Engineer: The target is a DUF2934 domain-containing protein from Alphaproteobacteria: MSKVIEDAKQALAHLKAGGYSLGAEWEHAHALCQDHEGEQIHDRIHALCHRIEGDIGNAAYWDRRGNQRSPEIPFEEEAALLEAQL

The starting nanobody, numbered sequentially, is: QVQLVESGGGLVQAGGSLRLSCAASGSFSGIYLRGWYRQAPGKQRELVATITSTDRTIYADSVKGRFTISRDNAKNTVYLQMNSLKPEDTAVYYCRHIVFGPIGAVQYWGQGTQVTVSS

Predicted starting complex, target first:
Amino acid sequence: MSKVIEDAKQALAHLKAGGYSLGAEWEHAHALCQDHEGEQIHDRIHALCHRIEGDIGNAAYWDRRGNQRSPEIPFEEEAALLEAQL
Amino acid sequence: QVQLVESGGGLVQAGGSLRLSCAASGSFSGIYLRGWYRQAPGKQRELVATITSTDRTIYADSVKGRFTISRDNAKNTVYLQMNSLKPEDTAVYYCRHIVFGPIGAVQYWGQGTQVTVSS
Repeated sequence: MSKVIEDAKQALAHLKAGGYSLGAEWEHAHALCQDHEGEQIHDRIHALCHRIEGDIGNAAYWDRRGNQRSPEIPFEEEAALLEAQL
Repeated sequence: QVQLVESGGGLVQAGGSLRLSCAASGSFSGIYLRGWYRQAPGKQRELVATITSTDRTIYADSVKGRFTISRDNAKNTVYLQMNSLKPEDTAVYYCRHIVFGPIGAVQYWGQGTQVTVSS
């Protein structure tokens, strides 16, 4: 339970540190979400990762897995909304 | 359903201050994010500032240091204190509320309030 939450916080922190763009920070965040597939908060962060990447098909897949619609808001706001869920 | 009422817009000289308010009708407790977007004529609507139910804040670079977003939980109201206003801040300011619902985030928008900054 606490590892799921801590890793989600770390994933969001990595995305912020990477400026919500592709790169090493993005890769780390993406890997953390892959470690927790099926945990709703991670699946939602996973969708954000693919939105940042521009992979709309994968983003939609993870939105469905995370029981959400694409929020269609700036990445930083989406990340803040996800963080508030922790 | 949530309705948003903006107030506090108006005409002000450059260098002046205004305080916008966004009161939400209805009762909610939970995860949300509320803030302000603005739209100048001929331009796209842009983020100004947002605050979460856990008091995390986000500001557009163009307003950092001049604008402060805050909330009053008891009044279900979010405020935008705008200091050192510039003609470039002239726009319609829209309150936007996002609440997490059963199948994802739901967005609500206010009607907009005009802010005009004269030189």

How does it sit?

Analyst: It covers a target helix spanning Glu76 to Gln85 and the preceding loop. Target Glu77 forms a salt bridge with binder Arg96 and hydrogen bonds with Tyr37 and Thr50. Binder Ile31 and Leu33 lie along the helix, while CDR3 reaches the loop. All structures and outcomes here are computed, and none comes from an assay.

Engineer: Tell me if asparagine in place of Tyr32, threonine in place of Arg56 and leucine in place of Phe100 compromise binding.

Analyst: They don't; predicted binding strengthens, making this mutant the incumbent, the best so far. In CDR2, Arg56 pairs with target Glu83 but sits near positive Lys16. Threonine gives up the salt bridge and that repulsion, perhaps a worthwhile trade. Leu100 keeps target Gln85 but leaves Arg44, and position 32 contributes little contact either way.

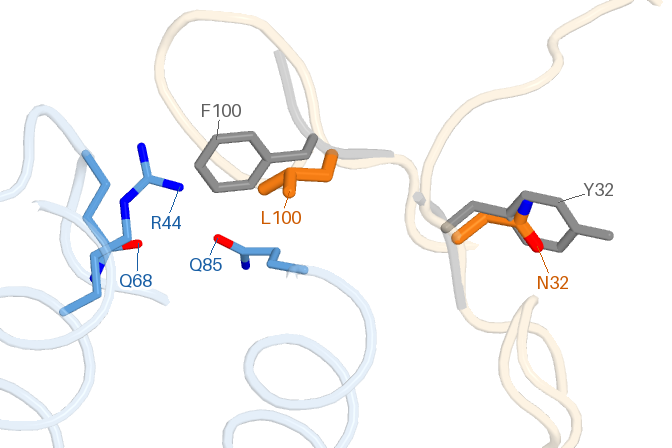
Leu100 and Asn32 near target Arg44, Gln68 and Gln85, with old side chains gray, new ones orange and target residues blue. Only one of the repeated predictions is pictured each time, with dashes for its possible hydrogen bonds; only those that persist from model to model count as bonds in the text.

Engineer: What's the binding outcome of isoleucine in place of both Phe28 and Thr54?

Analyst: A predicted improvement, and both carry forward. Position 28 stays off the target. Ile54 extends threonine's contact with target Ala84 to Glu83, plausibly through its larger nonpolar surface, and binder Thr56 now hydrogen-bonds to Glu83.

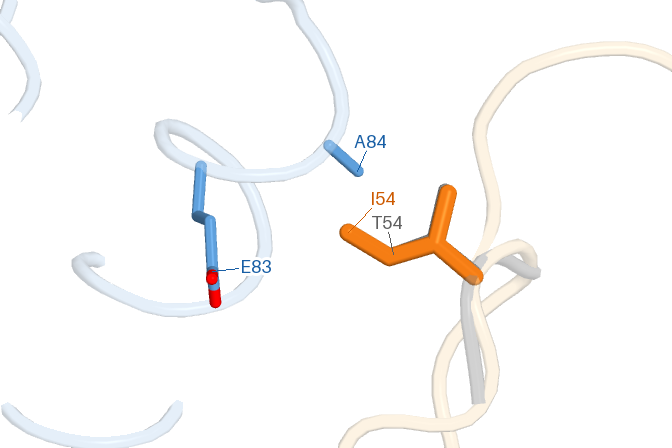
Isoleucine in place of Thr54, beside target Glu83 and Ala84.

Engineer: Is the mutant with leucine in place of Ile98, serine in place of Pro102 and tyrosine in place of Ala105 a poorer binder?

Analyst: No, it is predicted to bind better and becomes the incumbent. Within CDR3, Leu98 adds target Leu81 to the Ile73 contact. Where alanine only grazes Leu81, Tyr105 rests on it and Pro71 and hydrogen-bonds to target Gln68 and Arg69. Ser102 makes no lasting contact. Fuller hydrophobic coverage may outweigh binder Ile103's lost backbone bond to Arg69.

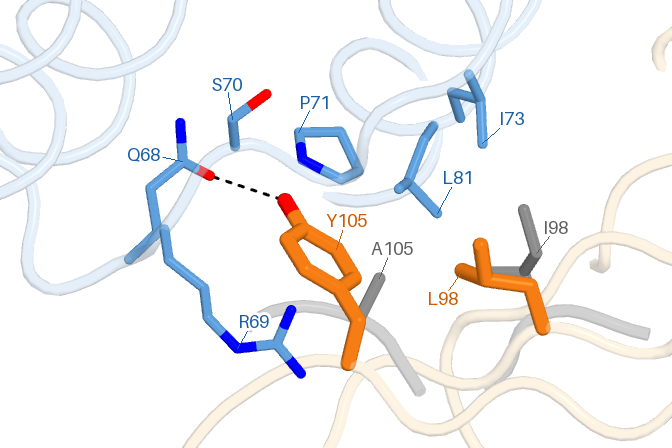
Tyr105 and Leu98 near target Gln68, Arg69, Pro71, Ile73 and Leu81.

Engineer: Tell me if threonine in place of Ile54 and valine in place of Leu98 compromise binding.

Analyst: Yes, modelled binding is compromised, so the incumbent stays. Thr54 loses target Glu83, the shorter Val98 loses Ile73, and binder Thr50 and Leu47 lose contacts with Glu77. The blame can't be divided.

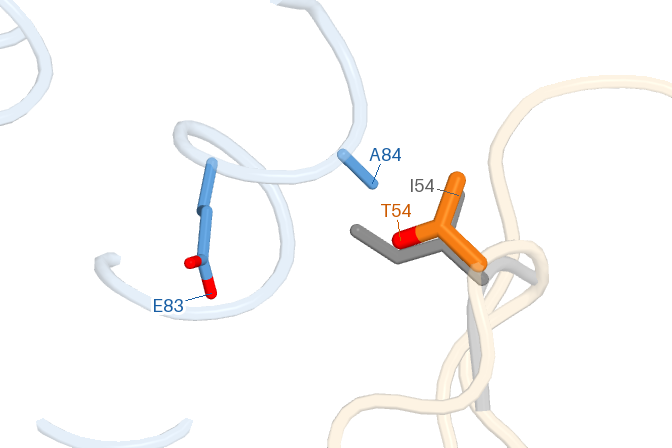
Threonine in place of Ile54, beside target Glu83 and Ala84.

Engineer: What comes of tyrosine in place of Thr56 and lysine in place of Tyr59?

Analyst: A large predicted reduction. Tyr56 reaches target Lys16 and Ala80 but loses threonine's hydrogen bond to Glu83, and binder Ile54 also leaves Glu83. Position 59 has no regular contact either way, so the ring may be too bulky here.

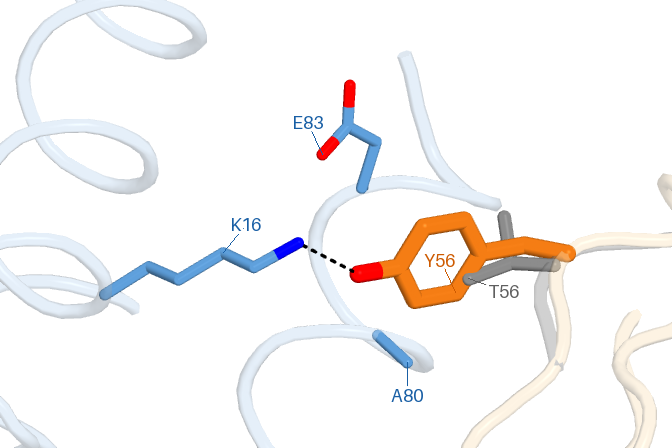
Tyrosine in place of Thr56, near target Lys16, Ala80 and Glu83.

Engineer: Do methionine in place of Arg34, valine in place of Leu98 and proline in place of Gln107 make a poorer binder?

Analyst: No, an equivalent one by prediction, and the incumbent stays. Positions 34 and 107 have little or no contact, and Val98 here retains target Ile73 and Leu81. Binder Thr50 loses its bond to Glu77, perhaps offset by Tyr105 gaining target Ile73 and Gln85.

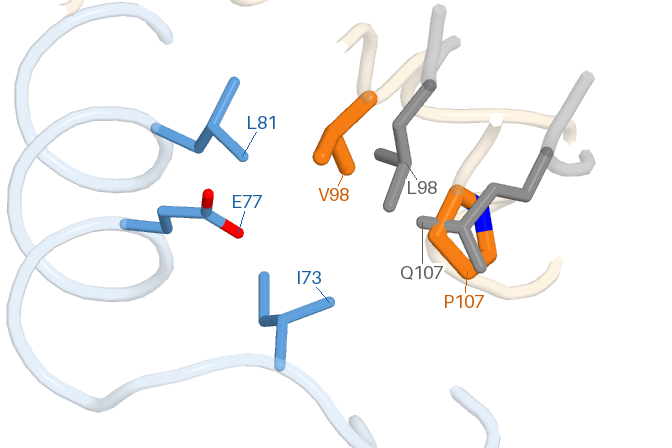
Val98 and Pro107 with target Ile73, Glu77 and Leu81.

Engineer: Tell me if glycine in place of Asp55, with valine in place of both Leu98 and Tyr105, compromises binding.

Analyst: Yes, computed binding weakens. Val105 keeps only target Pro71, and Val98 loses Ile73 and just brushes Leu81. Position 55 stays clear. Shrinking both CDR3 side chains probably leaves this hydrophobic patch underfilled.

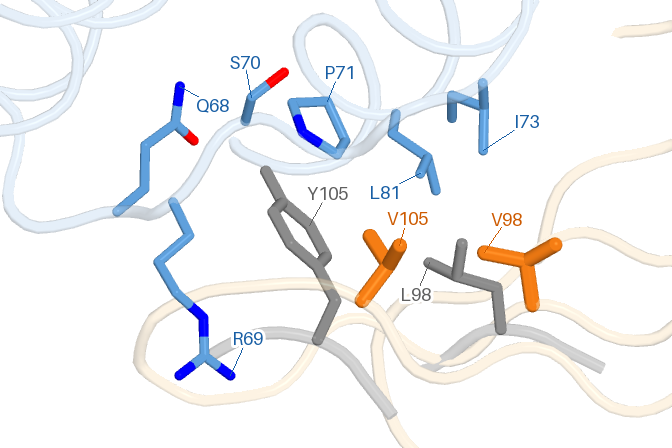
Val105 and Val98 near target Pro71, Ile73 and Leu81.

Engineer: What's the outcome of isoleucine in place of Leu33, valine in place of Gly104 and isoleucine in place of Tyr105?

Analyst: A predicted improvement, giving a new incumbent. Ile33 keeps leucine's contacts with target Glu77 and Leu81. Val104 meets target Arg69, which glycine does not. Ile105 gives up tyrosine's hydrogen bonds and Leu81 contact to lie on Pro71 and Ile73. Binder Ser102 and Ile103 gain backbone bonds to Arg44 and Arg69 respectively, suggesting a better-seated CDR3.

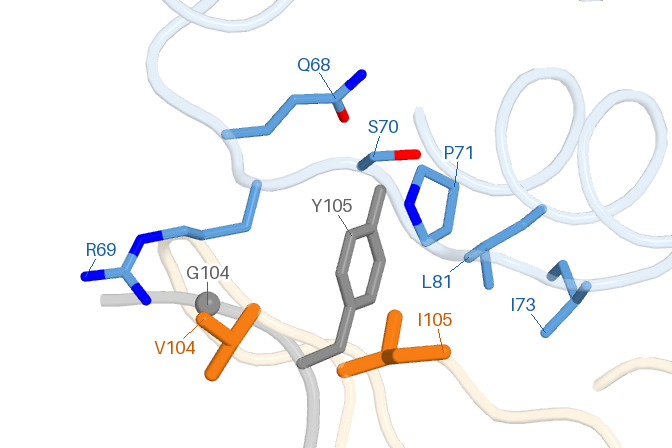
Ile105 and Val104 near target Arg69, Pro71 and Ile73.

Engineer: Is the mutant with phenylalanine in place of Ile31, tyrosine in place of Ile33 and glycine in place of Ser53 a poorer binder?

Analyst: Yes, far poorer by prediction, with no reliable placement to read contacts from. The two CDR1 isoleucines fit against the target helix, so rings may crowd it.

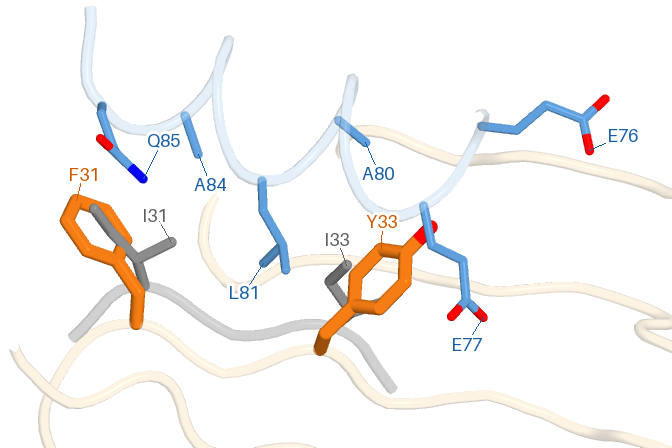
Tyr33 and Phe31 with target Glu77, Leu81, Ala84 and Gln85.

Engineer: Tell me if isoleucine in place of Thr50 and valine in place of Ile58 compromise binding.

Analyst: Yes, severely, in the prediction. Isoleucine lacks the hydroxyl that bonds to target Glu77, and Val58 no longer reaches Glu76 or Glu77. Binder Ile54 and Thr56 also lose Glu83, suggesting that CDR2 loosens broadly.

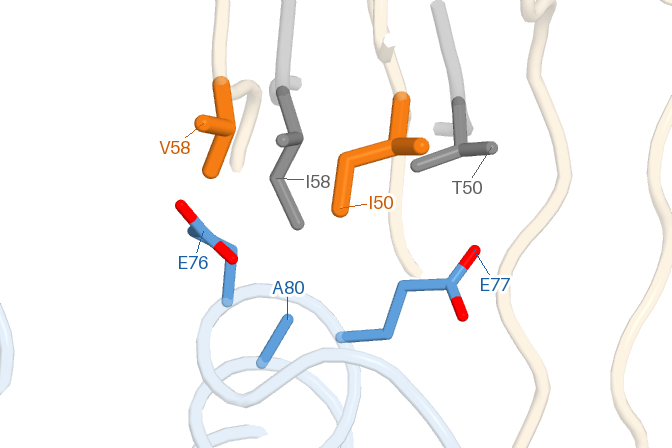
Ile50 and Val58 near target Glu76, Glu77 and Ala80.

Engineer: What comes of leucine in place of Ile33, threonine in place of Ile54 and proline in place of Gln107?

Analyst: A large predicted reduction. Leu33 keeps the same partners, Thr54 loses target Glu83, Pro107 drifts from Ile73, and binder Leu98 loses Leu81. These modest changes don't fully explain the drop.

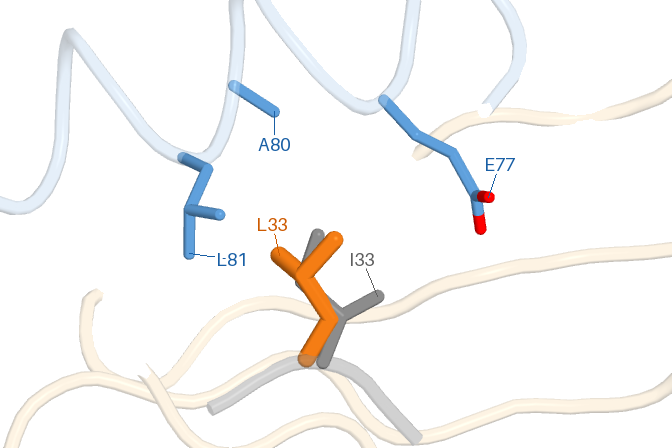
Leucine in place of Ile33, beside target Glu77, Ala80 and Leu81.

Engineer: Do methionine in place of Ile31 and asparagine in place of Arg96 make a poorer binder?

Analyst: Yes, a much poorer one is predicted, and its placement is uncertain. Short, neutral asparagine cannot supply arginine's salt bridge to target Glu77, a likely cause, though Met31 may contribute.

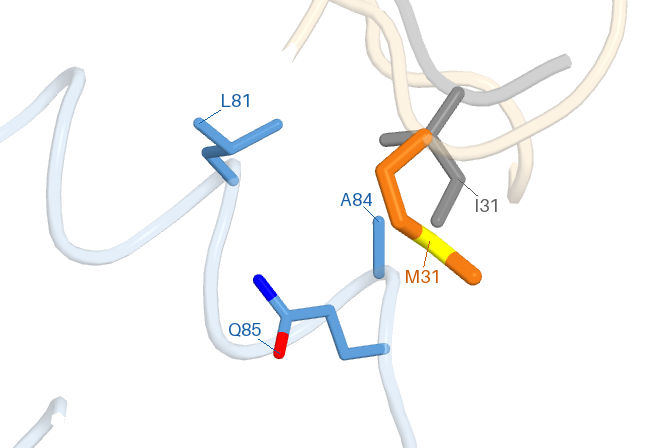
Methionine in place of Ile31, with target Leu81, Ala84 and Gln85.

Engineer: Tell me if phenylalanine in place of Ser53, serine in place of Arg96 and tyrosine in place of Ile105 compromise binding.

Analyst: Yes, predicted binding falls sharply, again without a trustworthy arrangement. Tyr105 works in an earlier incumbent, so suspicion falls more on losing the charge facing target Glu77, or on added bulk near Ala84.

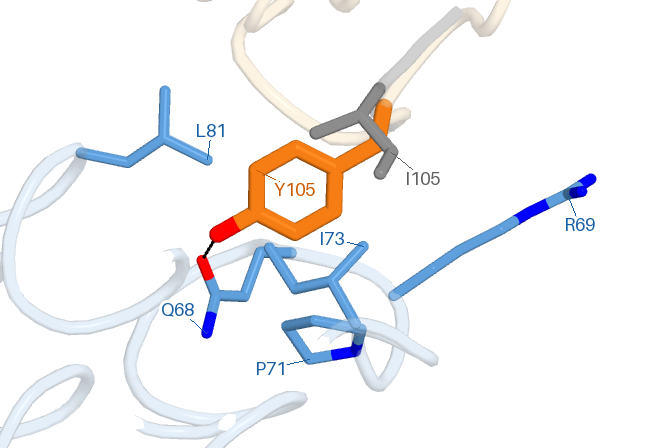
Tyrosine in place of Ile105, with target Arg69, Pro71 and Ile73.

Engineer: What's the outcome of phenylalanine in place of Ile31, glutamate in place of Thr52 and glutamine in place of Leu100?

Analyst: A steep computed reduction. Phe31 trades target Gln85 for Leu81, and Gln100 also loses Gln85. Glu52 abandons threonine's contact with target Ala80, and binder Thr50 leaves Glu77. An added negative charge probably suits this acidic helix poorly.

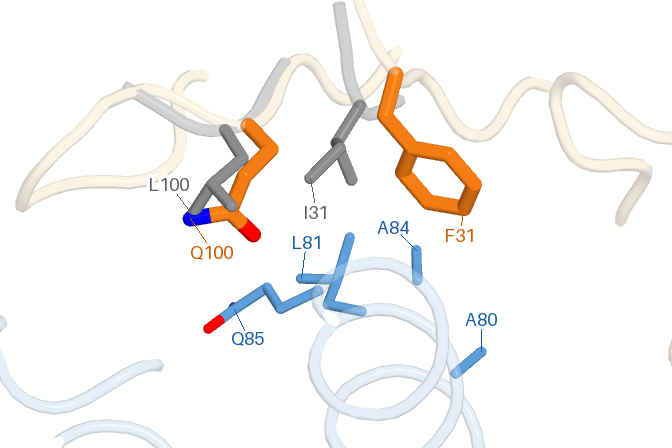
Phe31 and Gln100 near target Leu81, Ala84 and Gln85.

Engineer: Is the mutant with valine in place of Leu98 and leucine in place of Ser102 a poorer binder?

Analyst: Yes, far poorer as modelled. Leu102 keeps the backbone bond to target Arg44, but Val98 loses Ile73 and most of its hold on Leu81. Binder Thr50 and Thr56 lose their hydrogen bonds too. Since one earlier Val98 mutant holds level, valine's cost may depend on its surroundings.

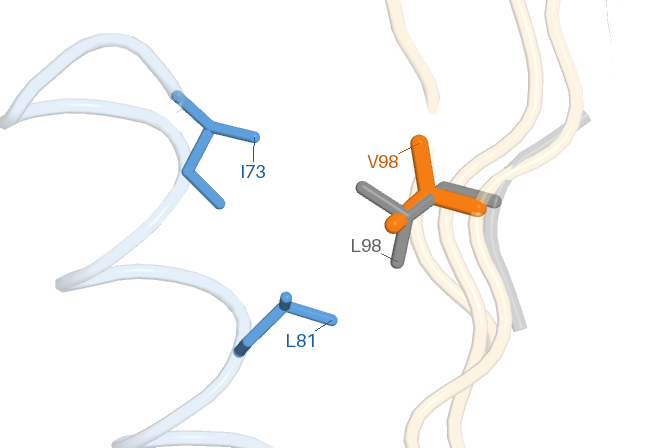
Valine in place of Leu98, near target Ile73 and Leu81.

Engineer: Tell me if phenylalanine in place of Ile31, valine in place of Ile54 and tyrosine in place of Arg96 compromise binding.

Analyst: Yes, heavily, by prediction. Phe31 keeps its partners, while Val54 loses target Glu83. Tyr96 hydrogen-bonds to target Glu77, but binder Thr50 and Leu47 leave it. A neutral bond seems a poor substitute for the salt bridge.

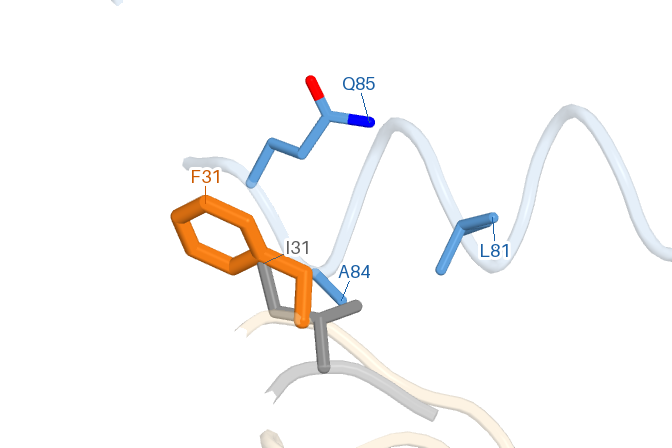
Phenylalanine in place of Ile31, beside target Leu81, Ala84 and Gln85.

Engineer: What comes of valine in place of Ile31, histidine in place of Leu98 and leucine in place of Ile105?

Analyst: A large predicted reduction. Val31 and Leu105 keep their partners and add target Leu81, while His98 loses it, retaining Ile73. A polar ring may suit that hydrophobic patch badly, though no replacement is isolated.

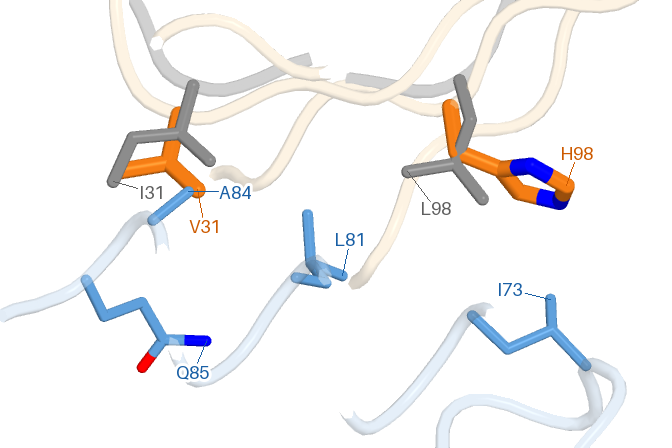
Val31 and His98 near target Ile73, Leu81, Ala84 and Gln85.

Engineer: Which design comes out best, and what does this target want?

Analyst: The incumbent that introduces Ile33, Val104 and Ile105, with a confident modelled interface and far better predicted binding than the start: QVQLVESGGGLVQAGGSLRLSCAASGSISGINIRGWYRQAPGKQRELVATITSIDTTIYADSVKGRFTISRDNAKNTVYLQMNSLKPEDTAVYYCRHLVLGSIVIVQYWGQGTQVTVSS

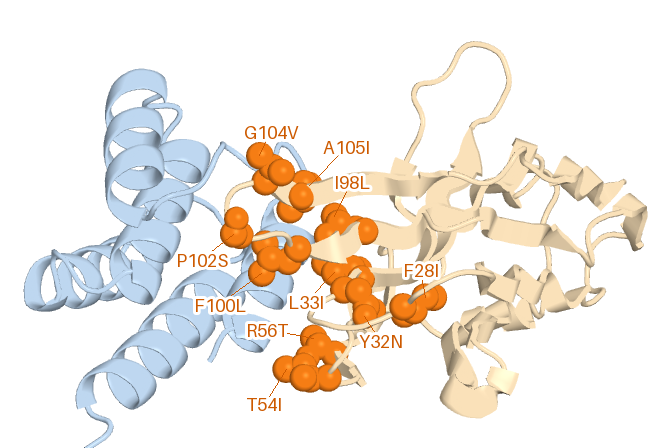
The final complex, target pale blue and binder pale orange, with side chains changed from the start as orange spheres.

The predictions favor surrounding target Glu77 with a positive Arg96 and hydroxyls from Thr50 and Tyr37, flanked by Leu47 and Ile58. They favor aliphatic side chains along the helix: Ile31, Ile33, Ile54 and Leu100, with small, polar Thr56 bonding to target Glu83. In CDR3, Leu98 and Ile105 cover the target's Pro71, Ile73 and Leu81 patch, while Val104 and the Ile103 backbone hold Arg69.

They disfavor removing Arg96 or Thr50's hydroxyl, shrinking Ile54, aromatic rings at 31, 33 or 56, an acid at 52 and a polar residue at 98. Each of these warnings comes from combined replacements, so each remains an inference.